A nanobody against a bacterial rhodanese-related sulfurtransferase

The starting design was a 122-residue nanobody that sat against the strands and neighbouring loops of a bacterial rhodanese-related sulfurtransferase, mainly through CDR2 and CDR3. All structures and binding outcomes here were predicted by computation, and none was measured.

Target sequence: MVDLSMLDWLEEWYQGQCNGDWEHQYGIKIDTIDNPGWEVSIDLHGTRLYGRKFTDVRFQYDDEIDWFFVTIRDGTFNGVGGARNLSNIIGEFKKFVMDTQREIDQLDT

Starting nanobody: EVQLVESGGGLVQPGGSLTLSCAASGSISRFQALAWYRQAPGKKRELVAGILKSGMEIYMDSVKGRFTISRDNAKNSVYLQMNSLRAEDTAVYYCAAAKAVKAIFLGKPDYWGQGTLVTVSS

Here is the predicted structure of the unmutated complex.
Amino acid sequence: MVDLSMLDWLEEWYQGQCNGDWEHQYGIKIDTIDNPGWEVSIDLHGTRLYGRKFTDVRFQYDDEIDWFFVTIRDGTFNGVGGARNLSNIIGEFKKFVMDTQREIDQLDT
Amino acid sequence: EVQLVESGGGLVQPGGSLTLSCAASGSISRFQALAWYRQAPGKKRELVAGILKSGMEIYMDSVKGRFTISRDNAKNSVYLQMNSLRAEDTAVYYCAAAKAVKAIFLGKPDYWGQGTLVTVSS
């Protein structure tokens, strides 16, 4: 079993949402912000994640290096963080996906 | 220098609604984040909602689904729509602006307004 990088994991998740329709209306946006830092937006509409409960994640430090905030608003997963926090933001998304899958699996048993 | 002036505070009954406005004396489009904070008597000032330059909206858990932040860059104004108000929402509300996104999470924006009082009471 290959231990995929966070980027490889995100690519596979994205591919899994592509159904001939979703990828034409929705998507993933990763951008830099003038802080410096990262901003991530992931559309949840039309995915199994839509409407699922999410507890905001807040992580802050005394300086510019390690801070991030993750929330869901209006069917969009939103993350913002410092210059070294892109993986942390994507990691919180991965956790949300995995938690949702576990809930779904439990209902099917 | 930018001056921020809040308005729209007042007395409202539980379950009611208010819209707070914040007028800026100059352009708000250059700030990386705009925010509303509140301070109840005897409490620390706390972030209520933020809006980033990208349009990303940030809310504290206690106000999610009830409050909406917005901005109008052409009018140099920031708004907070408050619905389903509760007694716990009673506070002085402050408009704030920051040149760095992290600053609003640290409670250290670059500019503060003077505050507007919101009282939620029967």

Numbering runs sequentially along each chain rather than by an antibody scheme, and every mutation is in the binder.

In CDR2, Leu52, Met56 and Ile58 covered a strand surface that included target Phe69 and Val80. Binder Ser54 hydrogen-bonded to target Glu39, while binder Glu57 and Tyr59 met target Arg73. In CDR3, Val101, Lys102 and Phe105 gathered around target Trp67. Gln32 of CDR1 rested on target Asp34, and framework residues Asp61 and Lys64 formed salt bridges with target Arg58 and Asp56, respectively.

1. The first trial applied Ser54Gly + Met56Ile + Tyr59Phe to the start. Ser54 had bonded to target Glu39, Met56 had lain across target Glu39, Asn78, Gly79 and Val80, and Tyr59 had touched target Arg73. Predicted affinity was lower. Phe59 kept its contact, but glycine lost the hydrogen bond and isoleucine no longer reached target Gly79 or Val80. Either loss could have mattered.

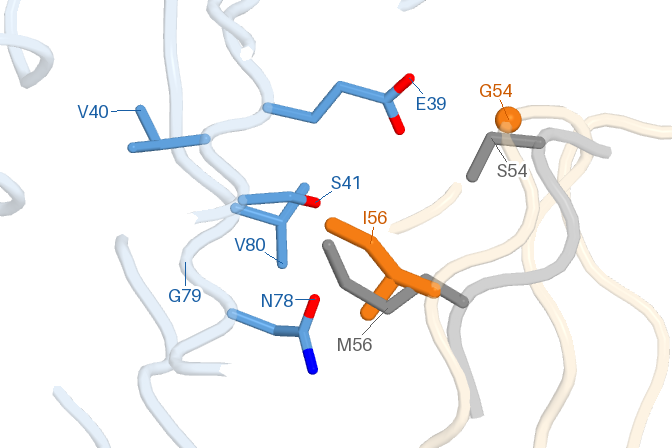
Met56Ile and Ser54Gly near target Glu39, Asn78 and Val80, with old side chains gray, new ones orange and target residues blue. Throughout, dashed lines are the polar contacts of just the one model drawn; only those that persist from model to model count as bonds in the text.

2. Gln32Glu + Ser54Tyr + Met56His changed the binder's contact with target Asp34, its hydrogen bond to target Glu39 and its packing along target Asn78 to Val80. The modelled interaction became far weaker, and no reliable pose emerged. Crowding by tyrosine, or repulsion between Glu32 and the target aspartate, were possibilities only.

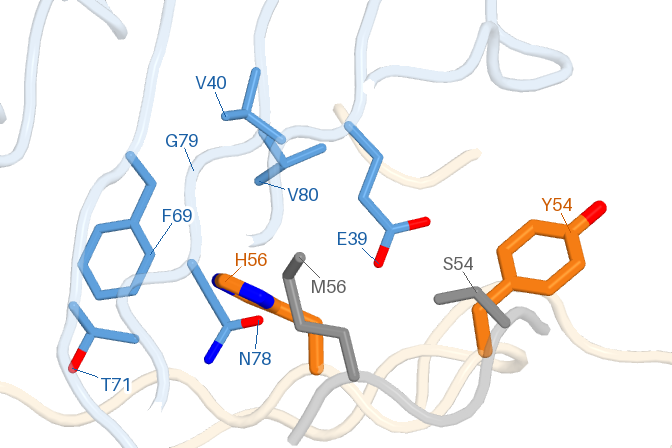
Met56His and Ser54Tyr with target Glu39, Phe69, Asn78 and Val80.

3. Tyr59Lys + Phe105Leu replaced two aromatic rings, one against target Arg73 and the other against target Trp67, Phe69 and Val80. This variant was inferior by the score. Leu105 touched target Tyr61 and Trp67, and binder Leu52 came away from target Val80, probably leaving the hydrophobic patch less covered. Lys59 stayed beside the arginine, bringing like charges together.

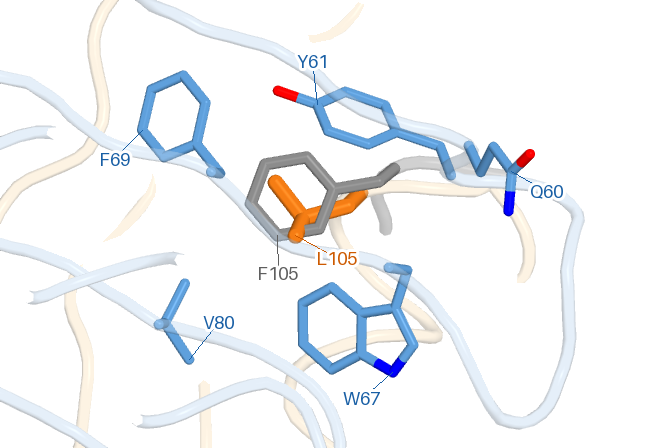
Phe105Leu among target Tyr61, Trp67, Phe69 and Val80.

4. Next came Ile58Trp + Lys102Val + Leu106Gln. Ile58 had packed against target Phe69, and Leu106 had grazed target Gln60 and Tyr61. Lys102 had hydrogen-bonded to target Asn35 and Asp63, touched Trp67 and formed a salt bridge with Glu64. Predicted affinity was essentially unchanged, so the start remained the running best. Trp58 lay against target Arg58 and Thr71, Val102 retained only packing, and Gln106 bonded to the backbone of target Tyr61. Gains may have offset losses, or the lysine's polar contacts may have been worth little.

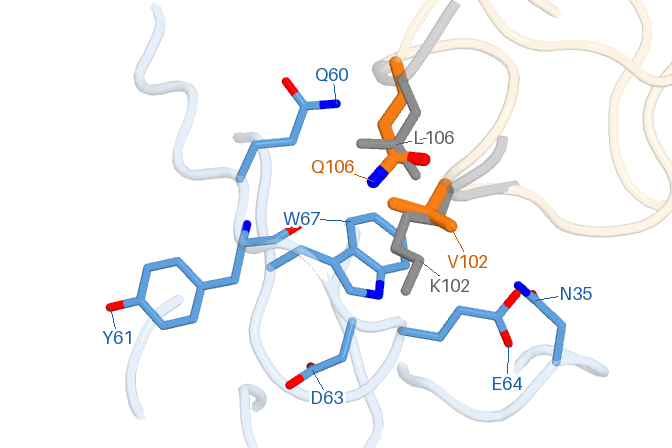
Lys102Val and Leu106Gln with target Asn35, Tyr61, Glu64 and Trp67.

5. Ile58Tyr + Leu106Ser altered the residue on target Phe69 and the one brushing target Gln60 and Tyr61. The pair was predicted to diminish binding. Tyr58 still met the phenylalanine, while Ser106 made no lasting contact. These small differences did not clearly explain the result.

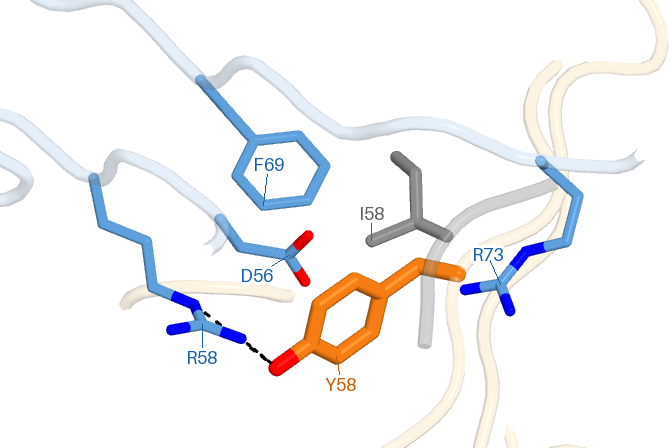
Ile58Tyr with target Asp56, Arg58, Phe69 and Arg73.

6. Ala100Gly + Lys102Leu + Lys108Arg fell entirely within CDR3. Ala100 had touched target Asn35, Lys102 had engaged target Asn35, Asp63, Glu64 and Trp67, and Lys108 had lacked a steady partner. Predicted affinity was higher, and this became the running best. Leu102 gave up the salt bridge but kept the backbone hydrogen bond to target Asn35 and the packing against Glu64 and Trp67. Gly100 made only light contact, Arg108 stayed free, and binder Met56 gained target Phe69. Exposed salt bridges often contribute little because water competes for both charges, which may be why this one was dispensable.

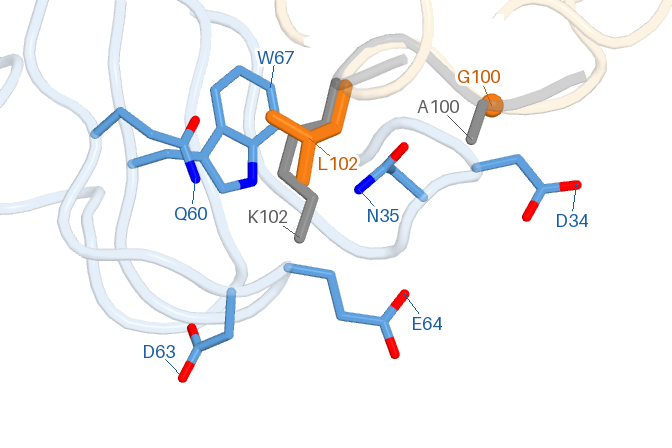
Lys102Leu and Ala100Gly near target Asn35, Asp63, Glu64 and Trp67.

7. On that design, Ser54Asp + Glu57Asp + Leu106Ile changed the hydrogen bond to target Glu39, the salt bridge to target Arg73 and a faint contact with target Gln60. The variant was far inferior by the score and could not be placed with confidence. Asp54 would plausibly repel the target glutamate, and the shorter Asp57 might struggle to reach the arginine.

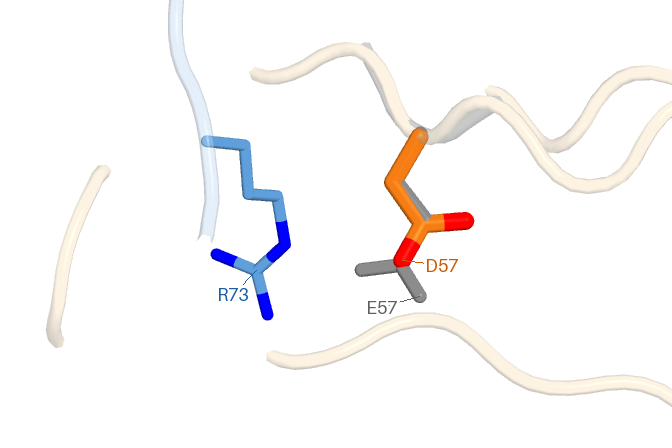
Glu57Asp beside target Arg73, with the variant overlaid on the earlier design's pose.

8. Ser54Arg + Val101Arg introduced two long, charged side chains. Ser54 had bonded to target Glu39, while Val101 had nestled against target Ile33 and Trp67, with a backbone hydrogen bond to Asn35. Predicted affinity was much lower, and the binding arrangement was uncertain. Although arginine can complement an acidic surface, one or both sites probably lacked room for it.

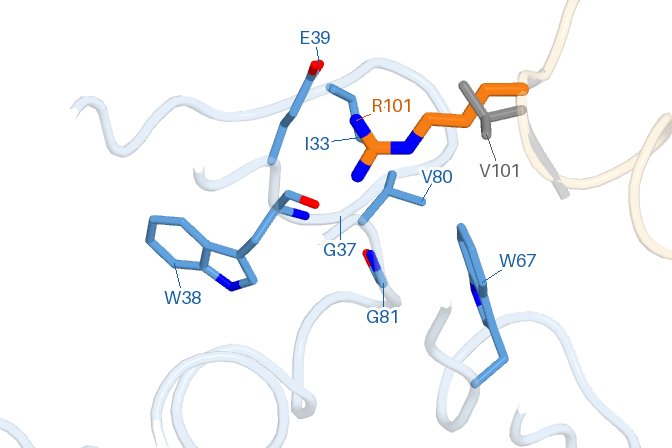
Val101Arg overlaid on the earlier design's pose, near target Ile33, Glu39, Trp67 and Val80.

9. Leu102Asn + Phe105Met replaced the leucine against target Glu64 and Trp67 and the ring against target Trp67, Phe69 and Val80. The modelled interaction grew stronger, and both mutations were carried forward. Asn102 hydrogen-bonded to target Asn35 and Glu64 while staying on Trp67, and Met105 met target Tyr61 and Phe69. Binder Val101 shifted from target Ile33 to Val80, and binder Leu106 reached target Asp62. A compact polar residue and a flexible hydrophobic one may together have let CDR3 settle more closely.

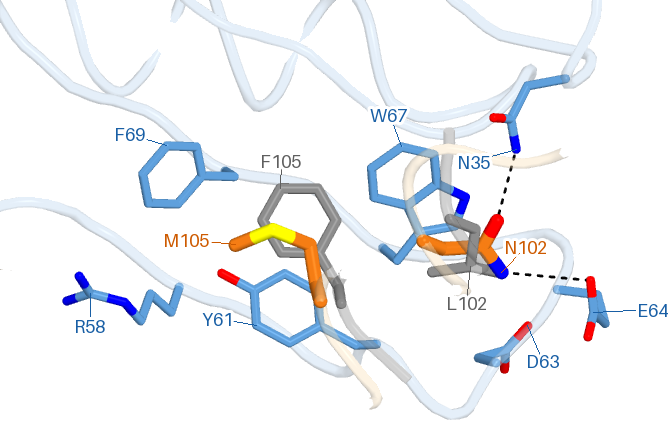
Leu102Asn and Phe105Met with target Asn35, Tyr61, Glu64, Trp67 and Phe69.

10. Ser54Asn + Asn102His enlarged two hydrogen-bonding residues, the first paired with target Glu39 and the second with target Asn35 and Glu64. This was predicted to diminish binding sharply, and no dependable pose remained. Both replacements could still form hydrogen bonds in principle, so size or geometry seemed the likelier difficulty.

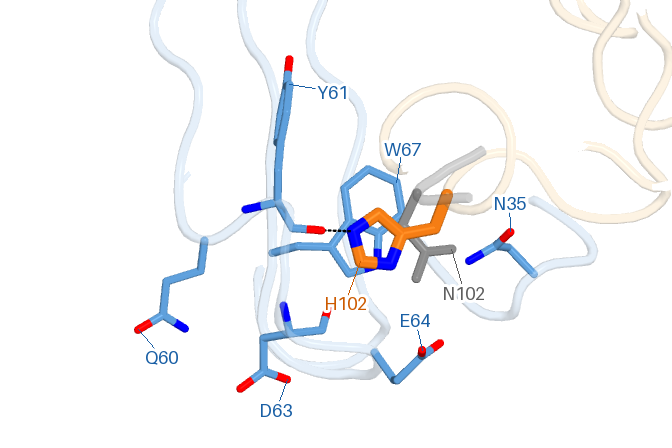
Asn102His near target Asn35, Asp63, Glu64 and Trp67.

11. In Gln32His + Ile58Met + Gly100Met, the outgoing residues had touched target Asp34, Phe69 and, lightly, Asn35, respectively. The result was inferior by the score. Each replacement packed against the same partner, and binder Val101 also pressed on target Asn35, but binder Asn102 lost its hydrogen bond there. Added bulk at position 100 may have displaced a useful polar contact.

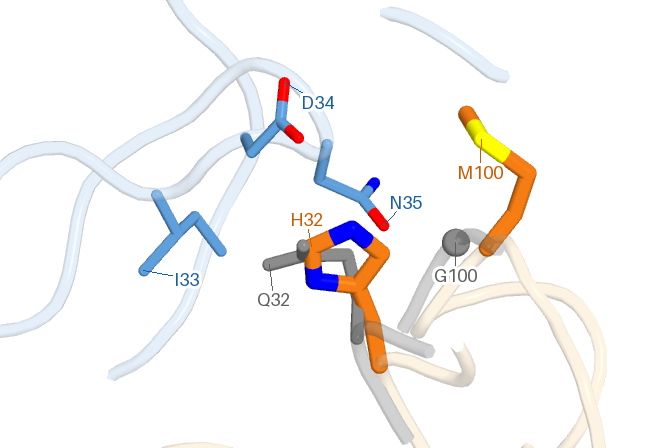
Gln32His and Gly100Met beside target Ile33, Asp34 and Asn35.

12. Gln32Asn + Met105Tyr + Leu106Asn followed. Gln32 had rested on target Asp34, Met105 on target Tyr61 and Phe69, and Leu106 on target Tyr61 and Asp62. Predicted affinity was far lower. Asn32 added a bond to the backbone of target Asp34 and Tyr105 added target Trp67, but Asn106 only skimmed its partners. A looser hold on that loop, or the cost of burying a tyrosine hydroxyl, may have outweighed the additions.

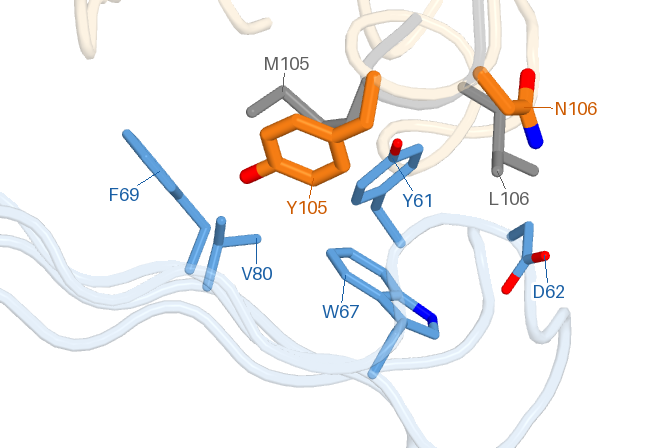
Met105Tyr and Leu106Asn with target Tyr61, Asp62, Trp67 and Phe69.

13. Asn102Gly + Met105Phe removed the side chain from the residue bonded to target Asn35 and Glu64, and restored a ring where methionine had touched target Tyr61 and Phe69. The modelled interaction weakened. Phe105 recovered its original partners, but Gly102 made only glancing contacts, and binder Val101 lost its backbone bond to target Asn35. Glycine's flexibility may have loosened this part of CDR3.

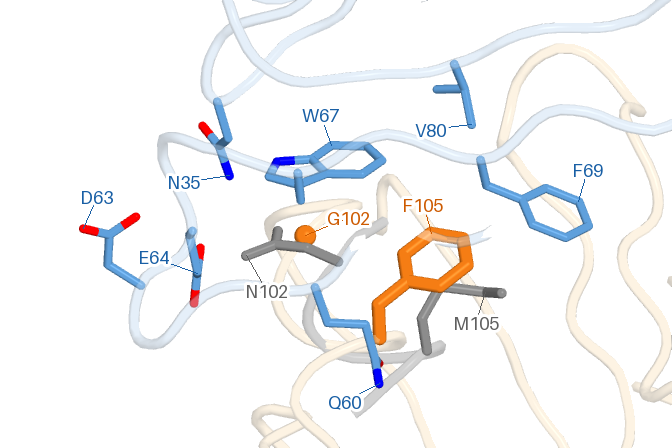
Met105Phe and Asn102Gly with target Asn35, Glu64, Trp67, Phe69 and Val80.

14. Gly100Ala + Leu106Arg changed a residue that had grazed target Asn35 and one that had lain against target Tyr61 and Asp62. The pair was predicted to boost binding and entered the running best. Arg106 stayed against target Asp62 and formed a salt bridge with Glu64. Binder Met105 left target Tyr61 and gained a backbone hydrogen bond to target Gln60. Since Ala100 still made little contact, a positive charge beside the acidic loop was the likelier cause, though it was not tested alone.

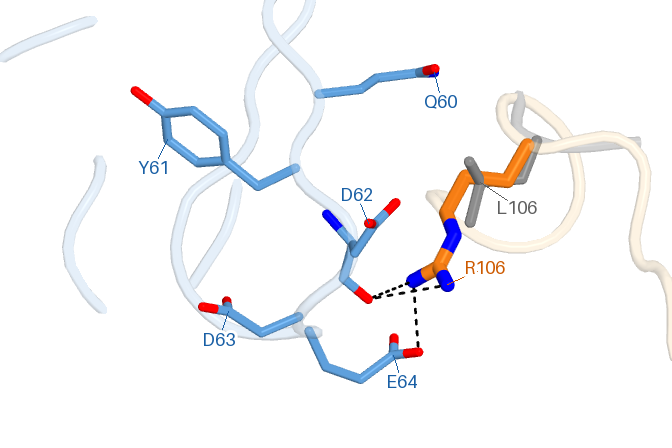
Leu106Arg beside the target loop from Gln60 to Glu64.

15. Gln32Tyr + Glu57Gln altered the contact with target Asp34 and the salt bridge to target Arg73. Predicted affinity was much lower than for the running best. Tyr32 additionally reached target Ile33, while Gln57 held the arginine by a hydrogen bond without charge pairing. Binder Leu52 lost target Val80, and binder Met105 lost its bond to target Gln60. Both the missing charge and a shifted fit could have contributed.

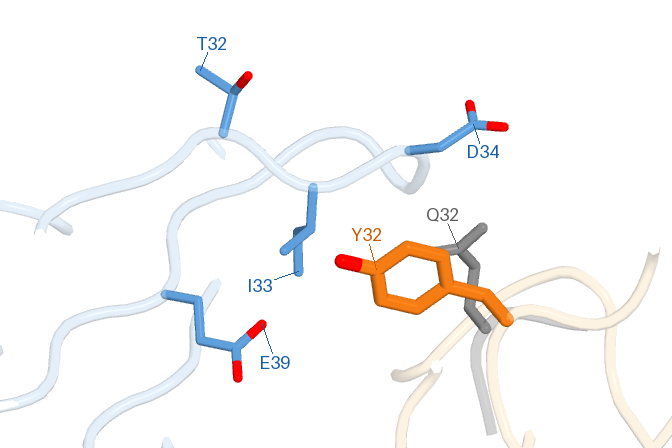
Gln32Tyr near target Thr32, Ile33, Asp34 and Glu39.

16. Asn102Ser + Met105Phe replaced the asparagine at target Asn35 and Trp67 and the methionine, by now against target Gln60, Trp67 and Phe69. By the score, this variant was inferior. Ser102 kept both partners, but Phe105 lacked the backbone bond to target Gln60, and binder Val101 moved from target Val80 to Ile33. The rigid ring may have suited this loop arrangement less well than methionine.

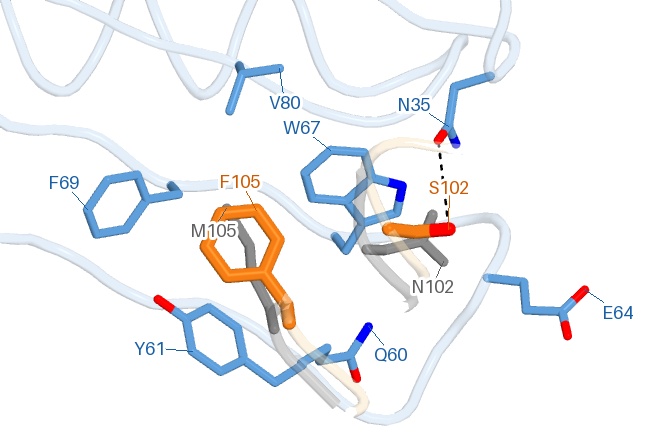
Met105Phe and Asn102Ser with target Asn35, Gln60, Trp67 and Phe69.

17. Met56His + Ile58Asn made two hydrophobic positions polar. Both had touched target Phe69, and Met56 had also covered target Asn78, Gly79 and Val80. The modelled interaction became much weaker. His56 hydrogen-bonded to target Ser41 and Asn78 but left the other partners, Asn58 stayed on the phenylalanine, and binder Met105 lost its backbone bond. The new hydrogen bonds apparently could not replace nonpolar burial.

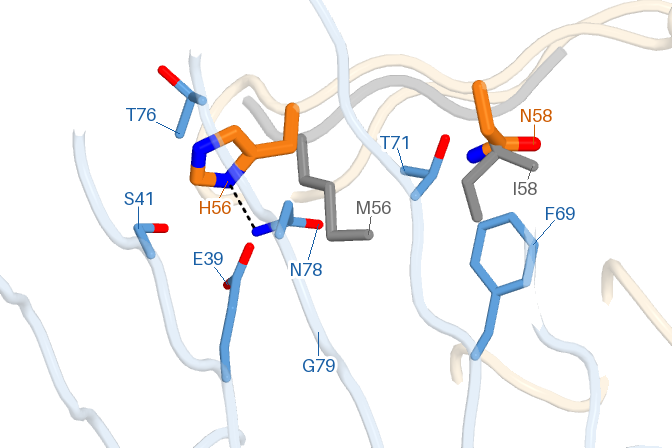
Met56His and Ile58Asn with target Ser41, Phe69, Asn78 and Gly79.

18. Asn102Ser + Arg106Ile changed the residue at target Asn35 and Trp67 and the one at target Asp62 and Glu64. They were predicted to diminish binding greatly. Ser102 again kept its partners, while Ile106 touched target Gln60 and Glu64 without a salt bridge, and the backbone bond of binder Met105 disappeared. The same serine had accompanied a smaller loss in trial 16, which suggested that the arginine mattered.

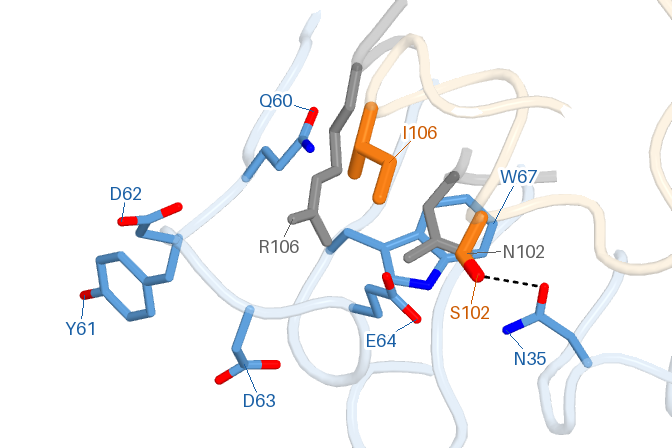
Arg106Ile and Asn102Ser with target Asn35, Gln60, Asp62, Glu64 and Trp67.

19. Leu52Met + Tyr59Glu replaced the residues resting on target Val80 and Arg73, respectively. Predicted affinity was lower. Met52 extended to target Ile33 and Glu39, and Glu59 formed a salt bridge with the arginine, but binder Met105 lost its bond to target Gln60. Local gains may have disturbed the fit of CDR3, although the contacts gave no firm explanation.

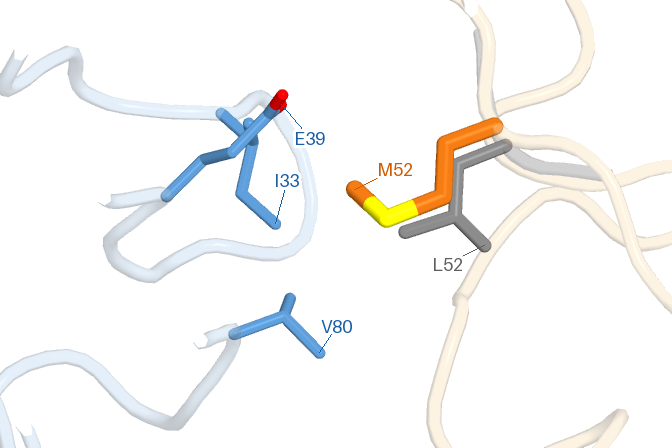
Leu52Met among target Ile33, Glu39 and Val80.

The overall best was the design from trial 14, which differed from the start by Lys102Asn + Phe105Met + Leu106Arg + Lys108Arg, position 100 having returned to alanine. Its predicted affinity was far higher than that of the start, and its interface was modelled with moderate confidence.

Final nanobody: EVQLVESGGGLVQPGGSLTLSCAASGSISRFQALAWYRQAPGKKRELVAGILKSGMEIYMDSVKGRFTISRDNAKNSVYLQMNSLRAEDTAVYYCAAAKAVNAIMRGRPDYWGQGTLVTVSS

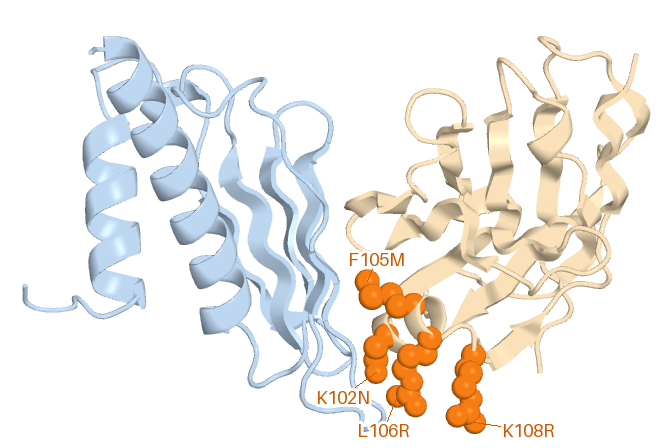
The whole final complex, with the target pale blue, the binder pale orange and side chains that differ from the start as orange spheres.

On the target's strands, the predictions favored hydrophobic cover for Phe69 and Val80, supplied by binder Leu52, Met56 and Ile58. Around that patch they favored a small hydrogen-bonding residue, Ser54, facing target Glu39, and acidic Glu57 with aromatic Tyr59 at target Arg73. In CDR3, they favored compact, nonpolar Val101 against target Trp67 and Val80, polar Asn102 bonded to target Asn35, flexible Met105 across target Gln60, Trp67 and Phe69, and positive Arg106 at target Asp62 and Glu64.

The predictions argued against replacing binder Ser54, making positions 56 and 58 polar, neutralizing Glu57, putting long side chains at 100 or 101, or returning a ring to 105. Additional contacts often failed to raise predicted affinity when existing hydrogen bonds to target Asn35 or Gln60 were lost. Because every trial combined mutations, these preferences described combinations more securely than any single residue.